# Designing a minibinder against a Cdk activating kinase-like protein

The target was a Cdk activating kinase-like protein from Nosematidae, possibly a single domain of it.

Target sequence: MENIYKNDIKEGNKIITNLSDLFNSPLRQTAISQIIFQHTYPTFFKRESHSLISLVSFYISGKITENVIKLNILLEKSNYKFPKEKAIFIESRILELLSFNFDIIPVHMYIQSICKDLDIPSENKLKKINEIHSDNRVNYINYINGIYDPELVAVSSLSDDEIDIFEVMYCKQIDKNQIKEIRKLIFKE

Starting design, a 64-residue minibinder: MISFKDFFDEEEYRQMLENLAELLRKHGIDIEYDPDNPDDAEELIEQAEDFLDRLVEDFIRKLQ

Predicted complex (target, then binder):
């Protein structure tokens, strides 16, 4: 399907993870970086380096999450030798591709909130979503223009018993057919 | 001499400045600059960076 981007996406997501480790970035910033990168990189394929697009995606996510790293510092410490003005131009192109809409809530945030409310551990569920975000499966999730609601993807990480508790606690009726689809396609169960 | 000249040659740099100026003009910012004046180029880059910072900041503020 999107196999021509697969290696570039894998490498760019690893660059984002490495940047997040270097700057001790919060989970939300890392996740948003990967969302922006995977959504926008296909437009730049064969025209710009995936290293540049992933680095600028990380820079933008810092602004969105209010964990700003000055662009000069980011360029210096990342060991990439991109000119600042090119990074700024690419930033503007990425923001246009996002239609200047930065209301992005990663599945991770829903998992954390739900697990806290249900008093269940979140660590294994977050690990699985991190694997999905490091893969080319993010585009199934409707962050910008995907298929499945991020909250529903988070609910799909719960067991059937936990979903029953979720439905009672949140006064919601969950479409079990969509849960089954999400588990198969996104979680590869 | 090597490395920097191929990535930062004068014509490529000028094209990036004009691309930034054009982008800002598309967003309603009236930009005039002399590409042969380094102070104008530096100001343009700063204006672009400031604009993009404000754009994201303003959107996030509206969500809160």

The site centred on a helical stretch of the target from Lys84 to Glu96, where Ile88 and Phe89 lay among charged residues. It also took in Lys63, Ile64 and the loop from Phe100 to Asp103. The binder faced it with two helices, preceded by an N-terminal loop. All structures and changes in binding described here were computed, and none was measured.

## The two helices and the target's Phe100 loop

Step 1, L23F/A48L, ranked about level with the starting design. On binder helix 1, Leu23 had touched the target's Ser92, and the larger phenylalanine also reached Glu96 and Phe100. On helix 2, Leu48 rested against the target's Ile88, which alanine had only grazed. However, binder Met16, Asn19 and Leu20 each lost a contact, perhaps offsetting these gains and others in the N-terminal loop. Neither swap was kept.

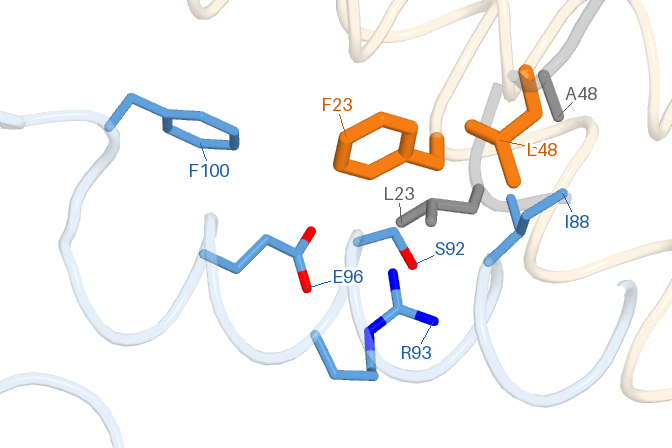
L23F/A48L near target Ile88, Ser92, Glu96 and Phe100, with old side chains gray, new ones orange and target residues blue. Throughout, dashed lines are the polar contacts of just the one model drawn; the text counts only contacts that most of the models share.

Step 2, F59Y, was predicted to stabilize the complex and became the current lead. Phe59, on binder helix 2, had lain against the target's Asn101, Phe102 and Asp103. Tyrosine gave up Asp103 but added hydrogen bonds to Asn101 and the backbone of Phe102. A ring bearing a hydroxyl probably suited this loop, which offered both aromatic surface and polar partners.

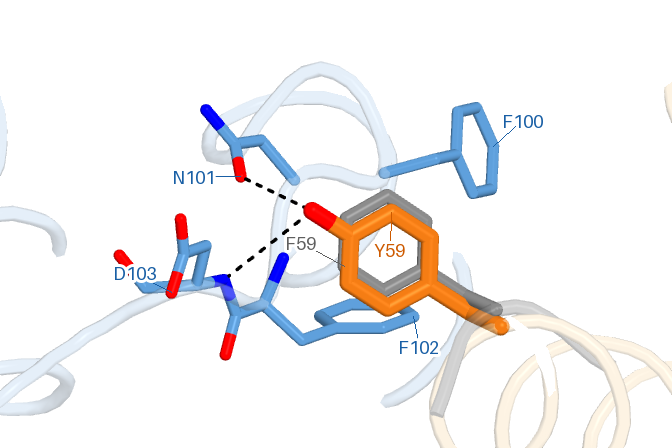
F59Y beside the target loop from Phe100 to Asp103.

With F7Y/L23F in step 3, the modelled interaction got stronger again, and both swaps were carried forward. In the binder's loop, Phe7 had lacked a steady partner, whereas tyrosine settled against the target's Phe82, Pro83 and Lys86. Phe23 covered the target's Ser92, Glu96 and Phe100, where leucine had made only glancing contact. Both rings plausibly buried more surface, but neither could be credited alone.

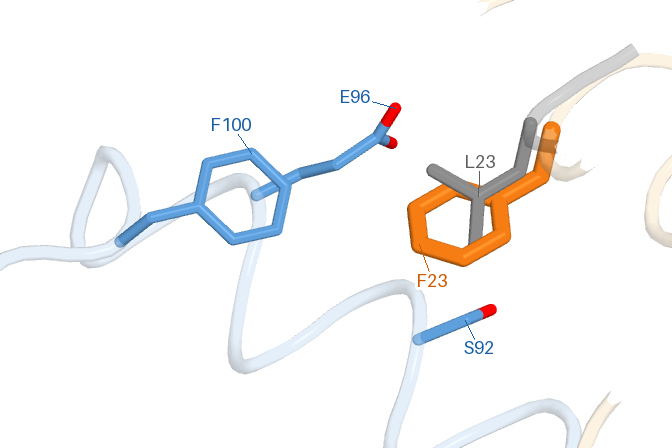
L23F with target Ser92, Glu96 and Phe100.

Step 4, I2M, left the ranking essentially unchanged and was not adopted. Ile2, in the binder's loop, had touched the target's Lys81, while methionine found no lasting contact. That peripheral contact apparently contributed little.

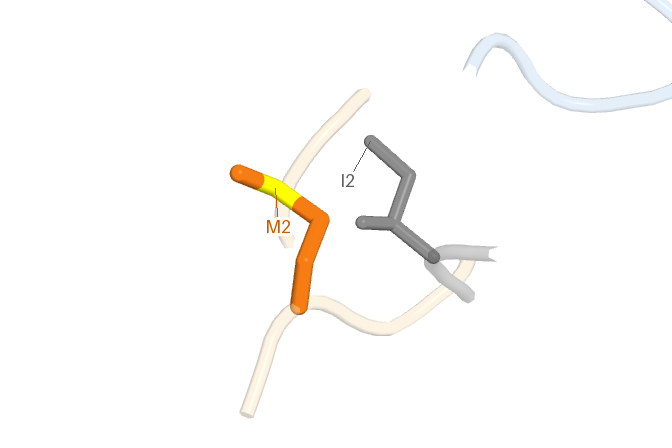
I2M, with the old binder laid onto the new pose and no target residue close enough to be drawn.

## Along helix 2 and its neighbours

I45S/L55R, in step 5, was predicted to destabilize the complex greatly and was discarded. Binder Ile45 had packed against the target's Glu85, but the small, polar serine only brushed Glu85 and Ile88. Leu55 had contacted the target's Phe100 and Phe102, and arginine kept only Phe100. The binder also shifted on the target. Lost nonpolar packing and a charge beside aromatic rings were both plausible causes.

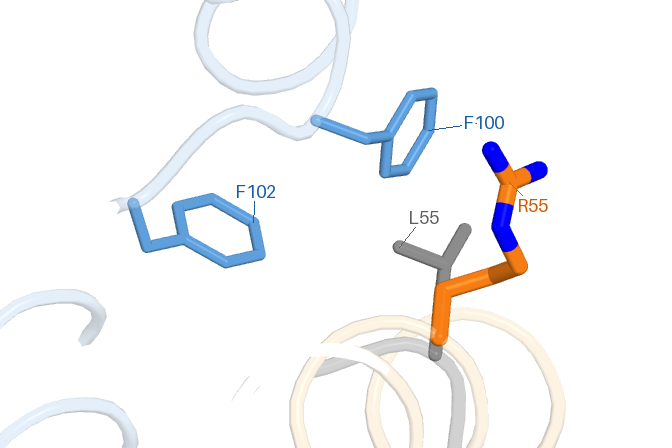
L55R next to target Phe100 and Phe102.

Step 6, D53E/Y59Q, made no clear difference to the ranking, so the current lead stayed. Binder Asp53 had formed a salt bridge with the target's Lys63 while lying near the like-charged Glu91. The longer glutamate lost both interactions. Gln59 kept contact with the target's Phe102 but lost the hydrogen bond to Asn101. Relief of repulsion and new packing by binder Val56, Ile60 and Leu63 may have compensated, so tyrosine seemed useful without being indispensable.

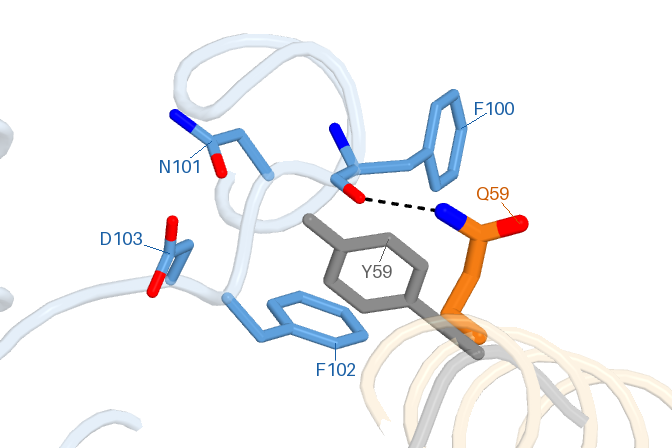
Y59Q beside target Asn101 and Phe102.

The modelled interaction got weaker in step 7, L20M/L52I/Q64N, and all three swaps were dropped. Binder Met20 added the target's Ile88 to leucine's contact with Phe89, and Ile52 met the target's Glu91 and Ser92 as leucine had. At the binder's C-terminus, the shorter asparagine lost glutamine's hydrogen bond to the target's Glu66. Binder Tyr59 also lost its bond to Asn101, and Val56 traded the target's Ile64 for Leu95. The lost bonds may have mattered, though no single swap could be blamed.

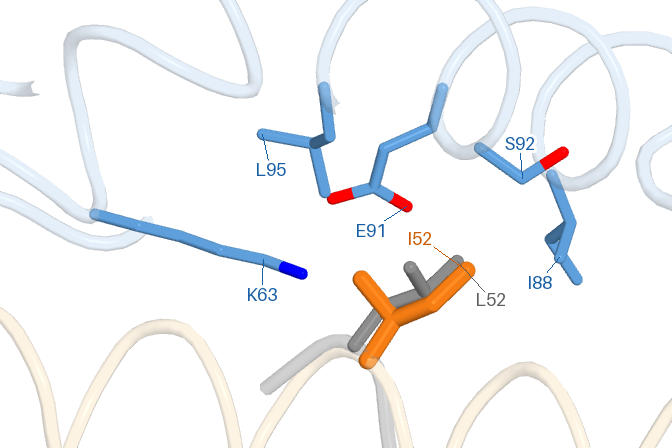
L52I among target Lys63, Ile88, Glu91, Ser92 and Leu95.

Step 8, F23Y/A48V/L55F, ranked far worse and was set aside. Binder Tyr23 retained the target's Ser92 but lost Glu96 and Phe100. Val48 gained packing on the target's Ile88, while Phe55 touched Phe100 without leucine's contact with Phe102. Binder Tyr59 again lost its hydrogen bond to Asn101. The added hydroxyl and bulk may together have disturbed the fit around the target's aromatic loop.

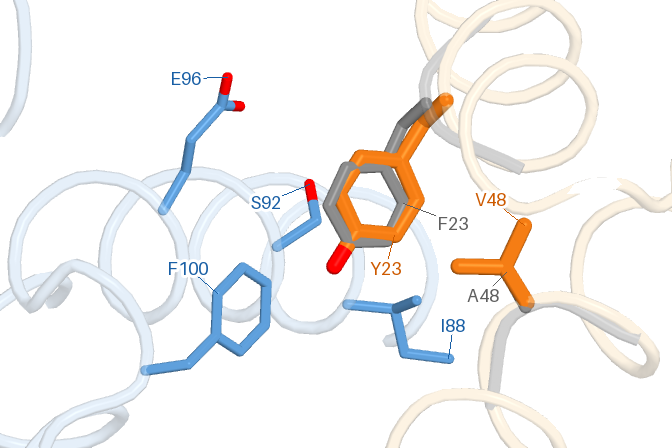
F23Y/A48V near target Ile88, Ser92, Glu96 and Phe100.

A large predicted destabilization also followed M16Y/I60W in step 9, and neither swap was retained. On binder helix 1, Met16 had spanned the target's Glu85, Lys86 and Phe89, and tyrosine lost Glu85. Trp60 kept isoleucine's contact with the target's Ile64, hydrogen bonded to its backbone and reached Glu66, but binder Val56 lost Ile64. The contacts did not explain so large a drop, although bulky rings may have fitted poorly.

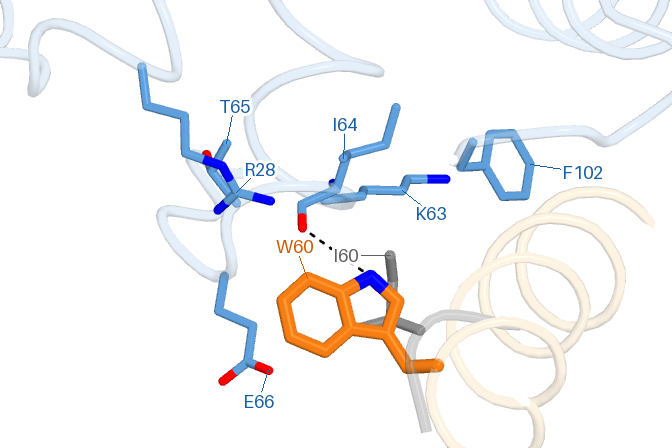
I60W near target Lys63, Ile64, Glu66 and Phe102.

## The target's central helix and the binder's N-terminal loop

Step 10, F4W/N19E/I45V, ranked better and became the current lead. In the binder's loop, tryptophan reached the target's Glu85, where Phe4 had made no steady contact. Glu19 lay against the target's Phe89, as asparagine had, and Val45 added Ile88 to isoleucine's contact with Glu85. Binder Met1 also gained the target's Asn72 and Leu75, and Ile2 gained Phe82. A better seated loop and a closer fit at Ile88 could both have helped, but the swaps were not tested separately.

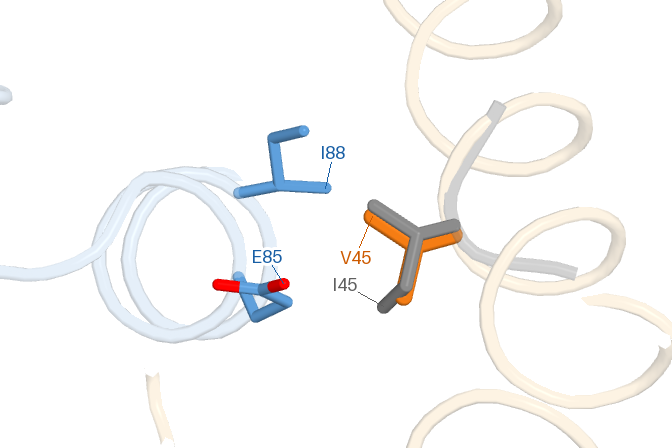
I45V against target Glu85 and Ile88.

In step 11, A48Y/V56H, the modelled interaction got much weaker, and the pair was rejected. Binder Tyr48 packed against the target's Ile88 and Ser92 and hydrogen bonded to both, far exceeding alanine's light touch. His56 kept valine's contacts with the target's Lys63 and Phe102 but lost Ile64. Binder Leu52 lost the target's Ser92, and Tyr13 lost Glu85. Tyrosine may have crowded its neighbours, or polar histidine may have suited a largely hydrophobic spot poorly. Either way, extra hydrogen bonds did not ensure a better design.

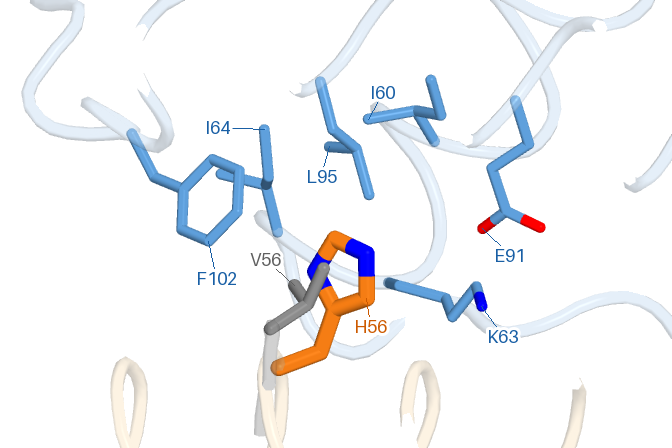
V56H among target Lys63, Ile64, Leu95 and Phe102.

E19D, in step 12, was predicted to leave stability much as it was and was not kept. The shorter acid still lay against the target's Phe89, although binder Tyr13 lost Glu85. Since asparagine, glutamate and aspartate all made this contact, binder position 19 seemed tolerant of different polar side chains.

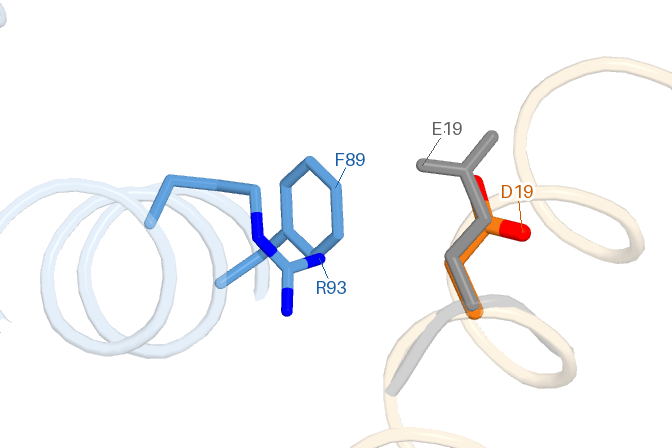
E19D beside target Phe89 and Arg93.

Step 13, M1A, also ranked alongside the current lead without replacing it. Binder Met1 had reached the target's Asn72, Leu75 and Lys84, and alanine kept only Leu75. Chain ends are often mobile, which may explain why the long side chain was dispensable.

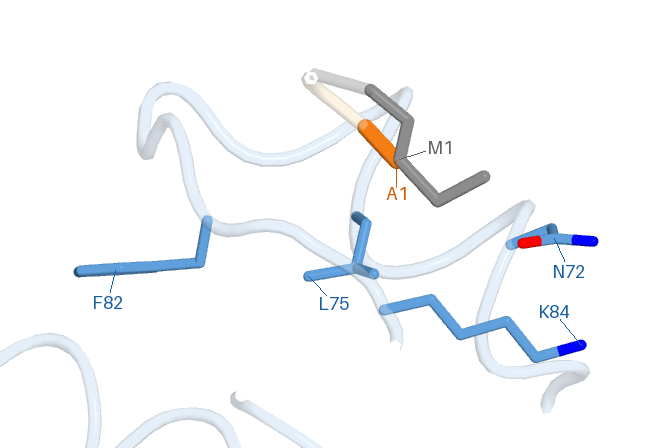
M1A near target Asn72, Leu75, Phe82 and Lys84.

The modelled interaction held about steady in step 14, K26A/E49D/I60V, and none of the swaps was carried forward. Binder Ala26 lost lysine's salt bridge to the target's Glu96. Asp49 stayed on the target's Ile88, but lost glutamate's salt bridge to Lys84 and lay near the like-charged Glu91. Val60 preserved isoleucine's packing on the target's Ile64 and Glu66. The salt bridges apparently added little, as is common when water competes for surface charges.

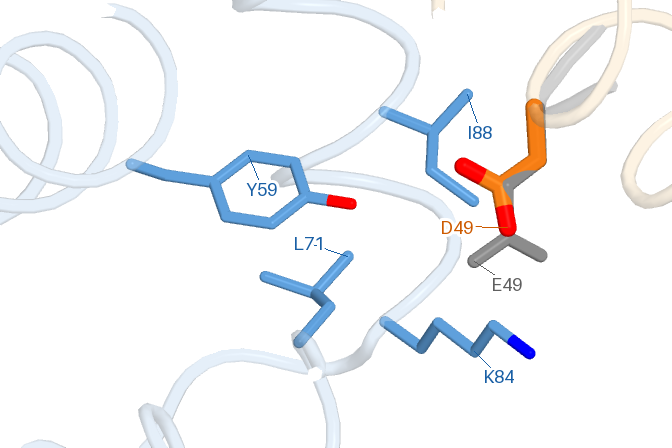
E49D near target Tyr59, Leu71, Lys84 and Ile88.

Step 15, I2T/V45Y/L55F, was predicted to destabilize the complex and was dropped. Binder Thr2 kept the target's Lys81 and Pro83 but lost Phe82. Tyr45 touched the target's Glu85 and Ile88, as valine had, and Phe55 added Phe102 to leucine's contact with Phe100. Elsewhere, binder Met1, Tyr13 and Leu20 lost the target's Leu75, Glu85 and Phe89, respectively. The larger rings may have eased these other parts of the binder away.

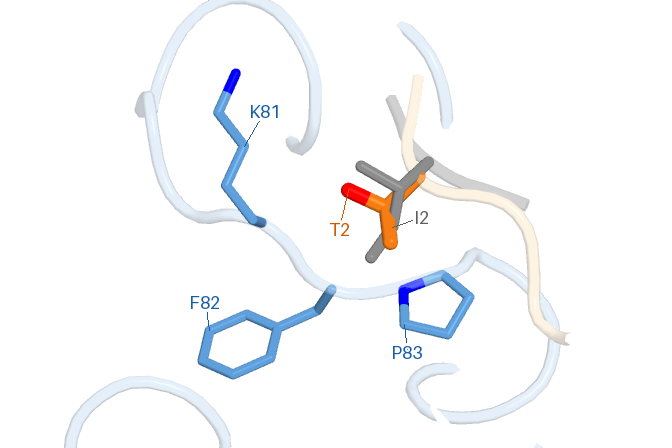
I2T beside target Lys81, Phe82 and Pro83.

## Helix side chains facing Phe89 and Ile64

Step 16, L20E, produced no appreciable change in ranking and was not adopted. Binder Leu20 had packed on the target's Phe89, whereas glutamate formed a hydrogen bond to Ser92 and a salt bridge with Arg93. Binder Asp53 also no longer lay close to the target's Glu91. The polar gains seemed roughly to repay the lost hydrophobic contact.

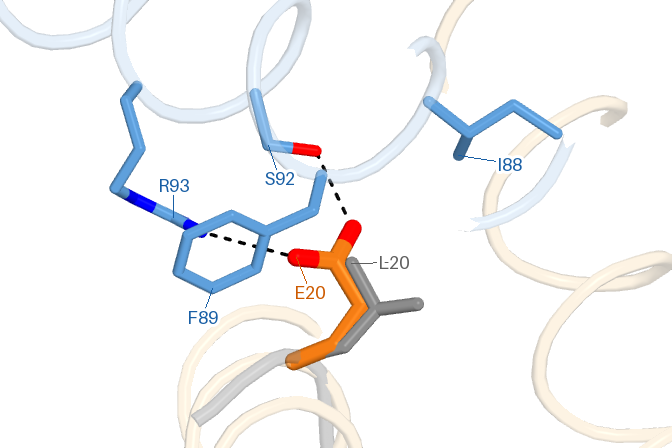
L20E among target Ile88, Phe89, Ser92 and Arg93.

With V56L in step 17, the modelled interaction was about as strong as before, and valine stayed. Leucine kept the target's Lys63 and Phe102 but lost Ile64, while binder Tyr59 lost its packing on Asn101. Histidine at this position had also lost Ile64, so that loss alone was unlikely to explain the drop in step 11.

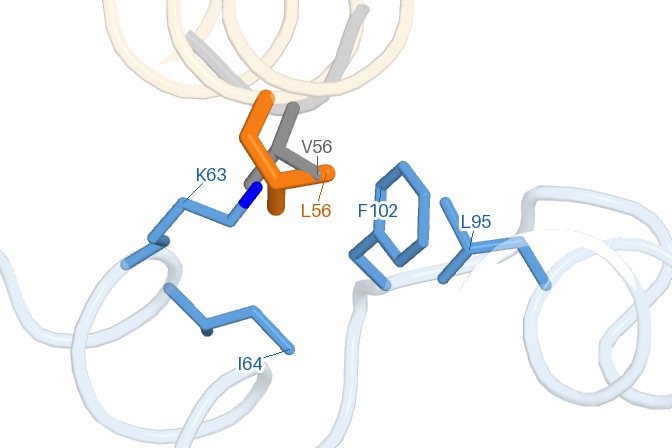
V56L among target Lys63, Ile64, Leu95 and Phe102.

## What the target wants from a binder

The best design was the one from step 10, carrying F4W/F7Y/N19E/L23F/I45V/F59Y. It ranked far better than the start, and its interface was predicted with confidence.

Final design: MISWKDYFDEEEYRQMLEELAEFLRKHGIDIEYDPDNPDDAEELVEQAEDFLDRLVEDYIRKLQ

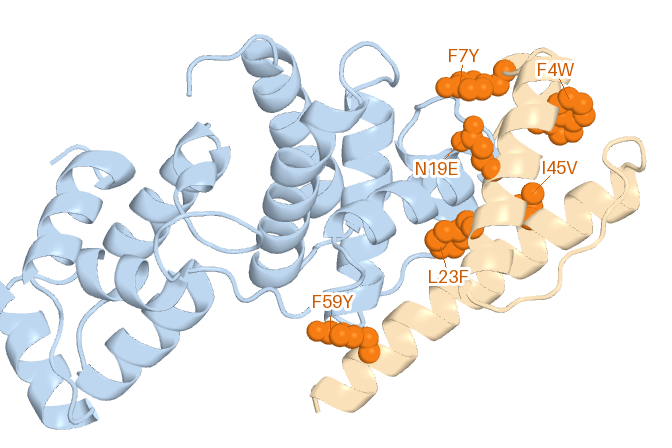
The whole final complex, with the target pale blue, the binder pale orange and side chains that differ from the start as orange spheres.

The predictions favored aromatic side chains at selected binder positions. Tyr59, which paired ring packing with hydrogen bonding at the target's Asn101 and Phe102, was the only swap to improve the ranking on its own. Phe23 against the target's Ser92, Glu96 and Phe100, Tyr7 against Phe82, Pro83 and Lys86, and Trp4 against Glu85 each arrived as part of a successful combination.

Along binder helix 2, the predictions favored modest aliphatic side chains: valine at 45 and alanine at 48 facing the target's Ile88, leucine at 52 and 55, valine or leucine at 56, and isoleucine or valine at 60. Binder positions 1, 2, 19 and 20 tolerated the single swaps tried, and the salt bridges from 26, 49 and 53 appeared expendable.

The changes to avoid, on these predictions, were large rings at binder positions 16, 45, 48, 55 and 60, tyrosine at 23, and polar or charged residues at 45, 55 and 56. Each was tested only alongside other swaps, so these warnings applied most firmly to the combinations.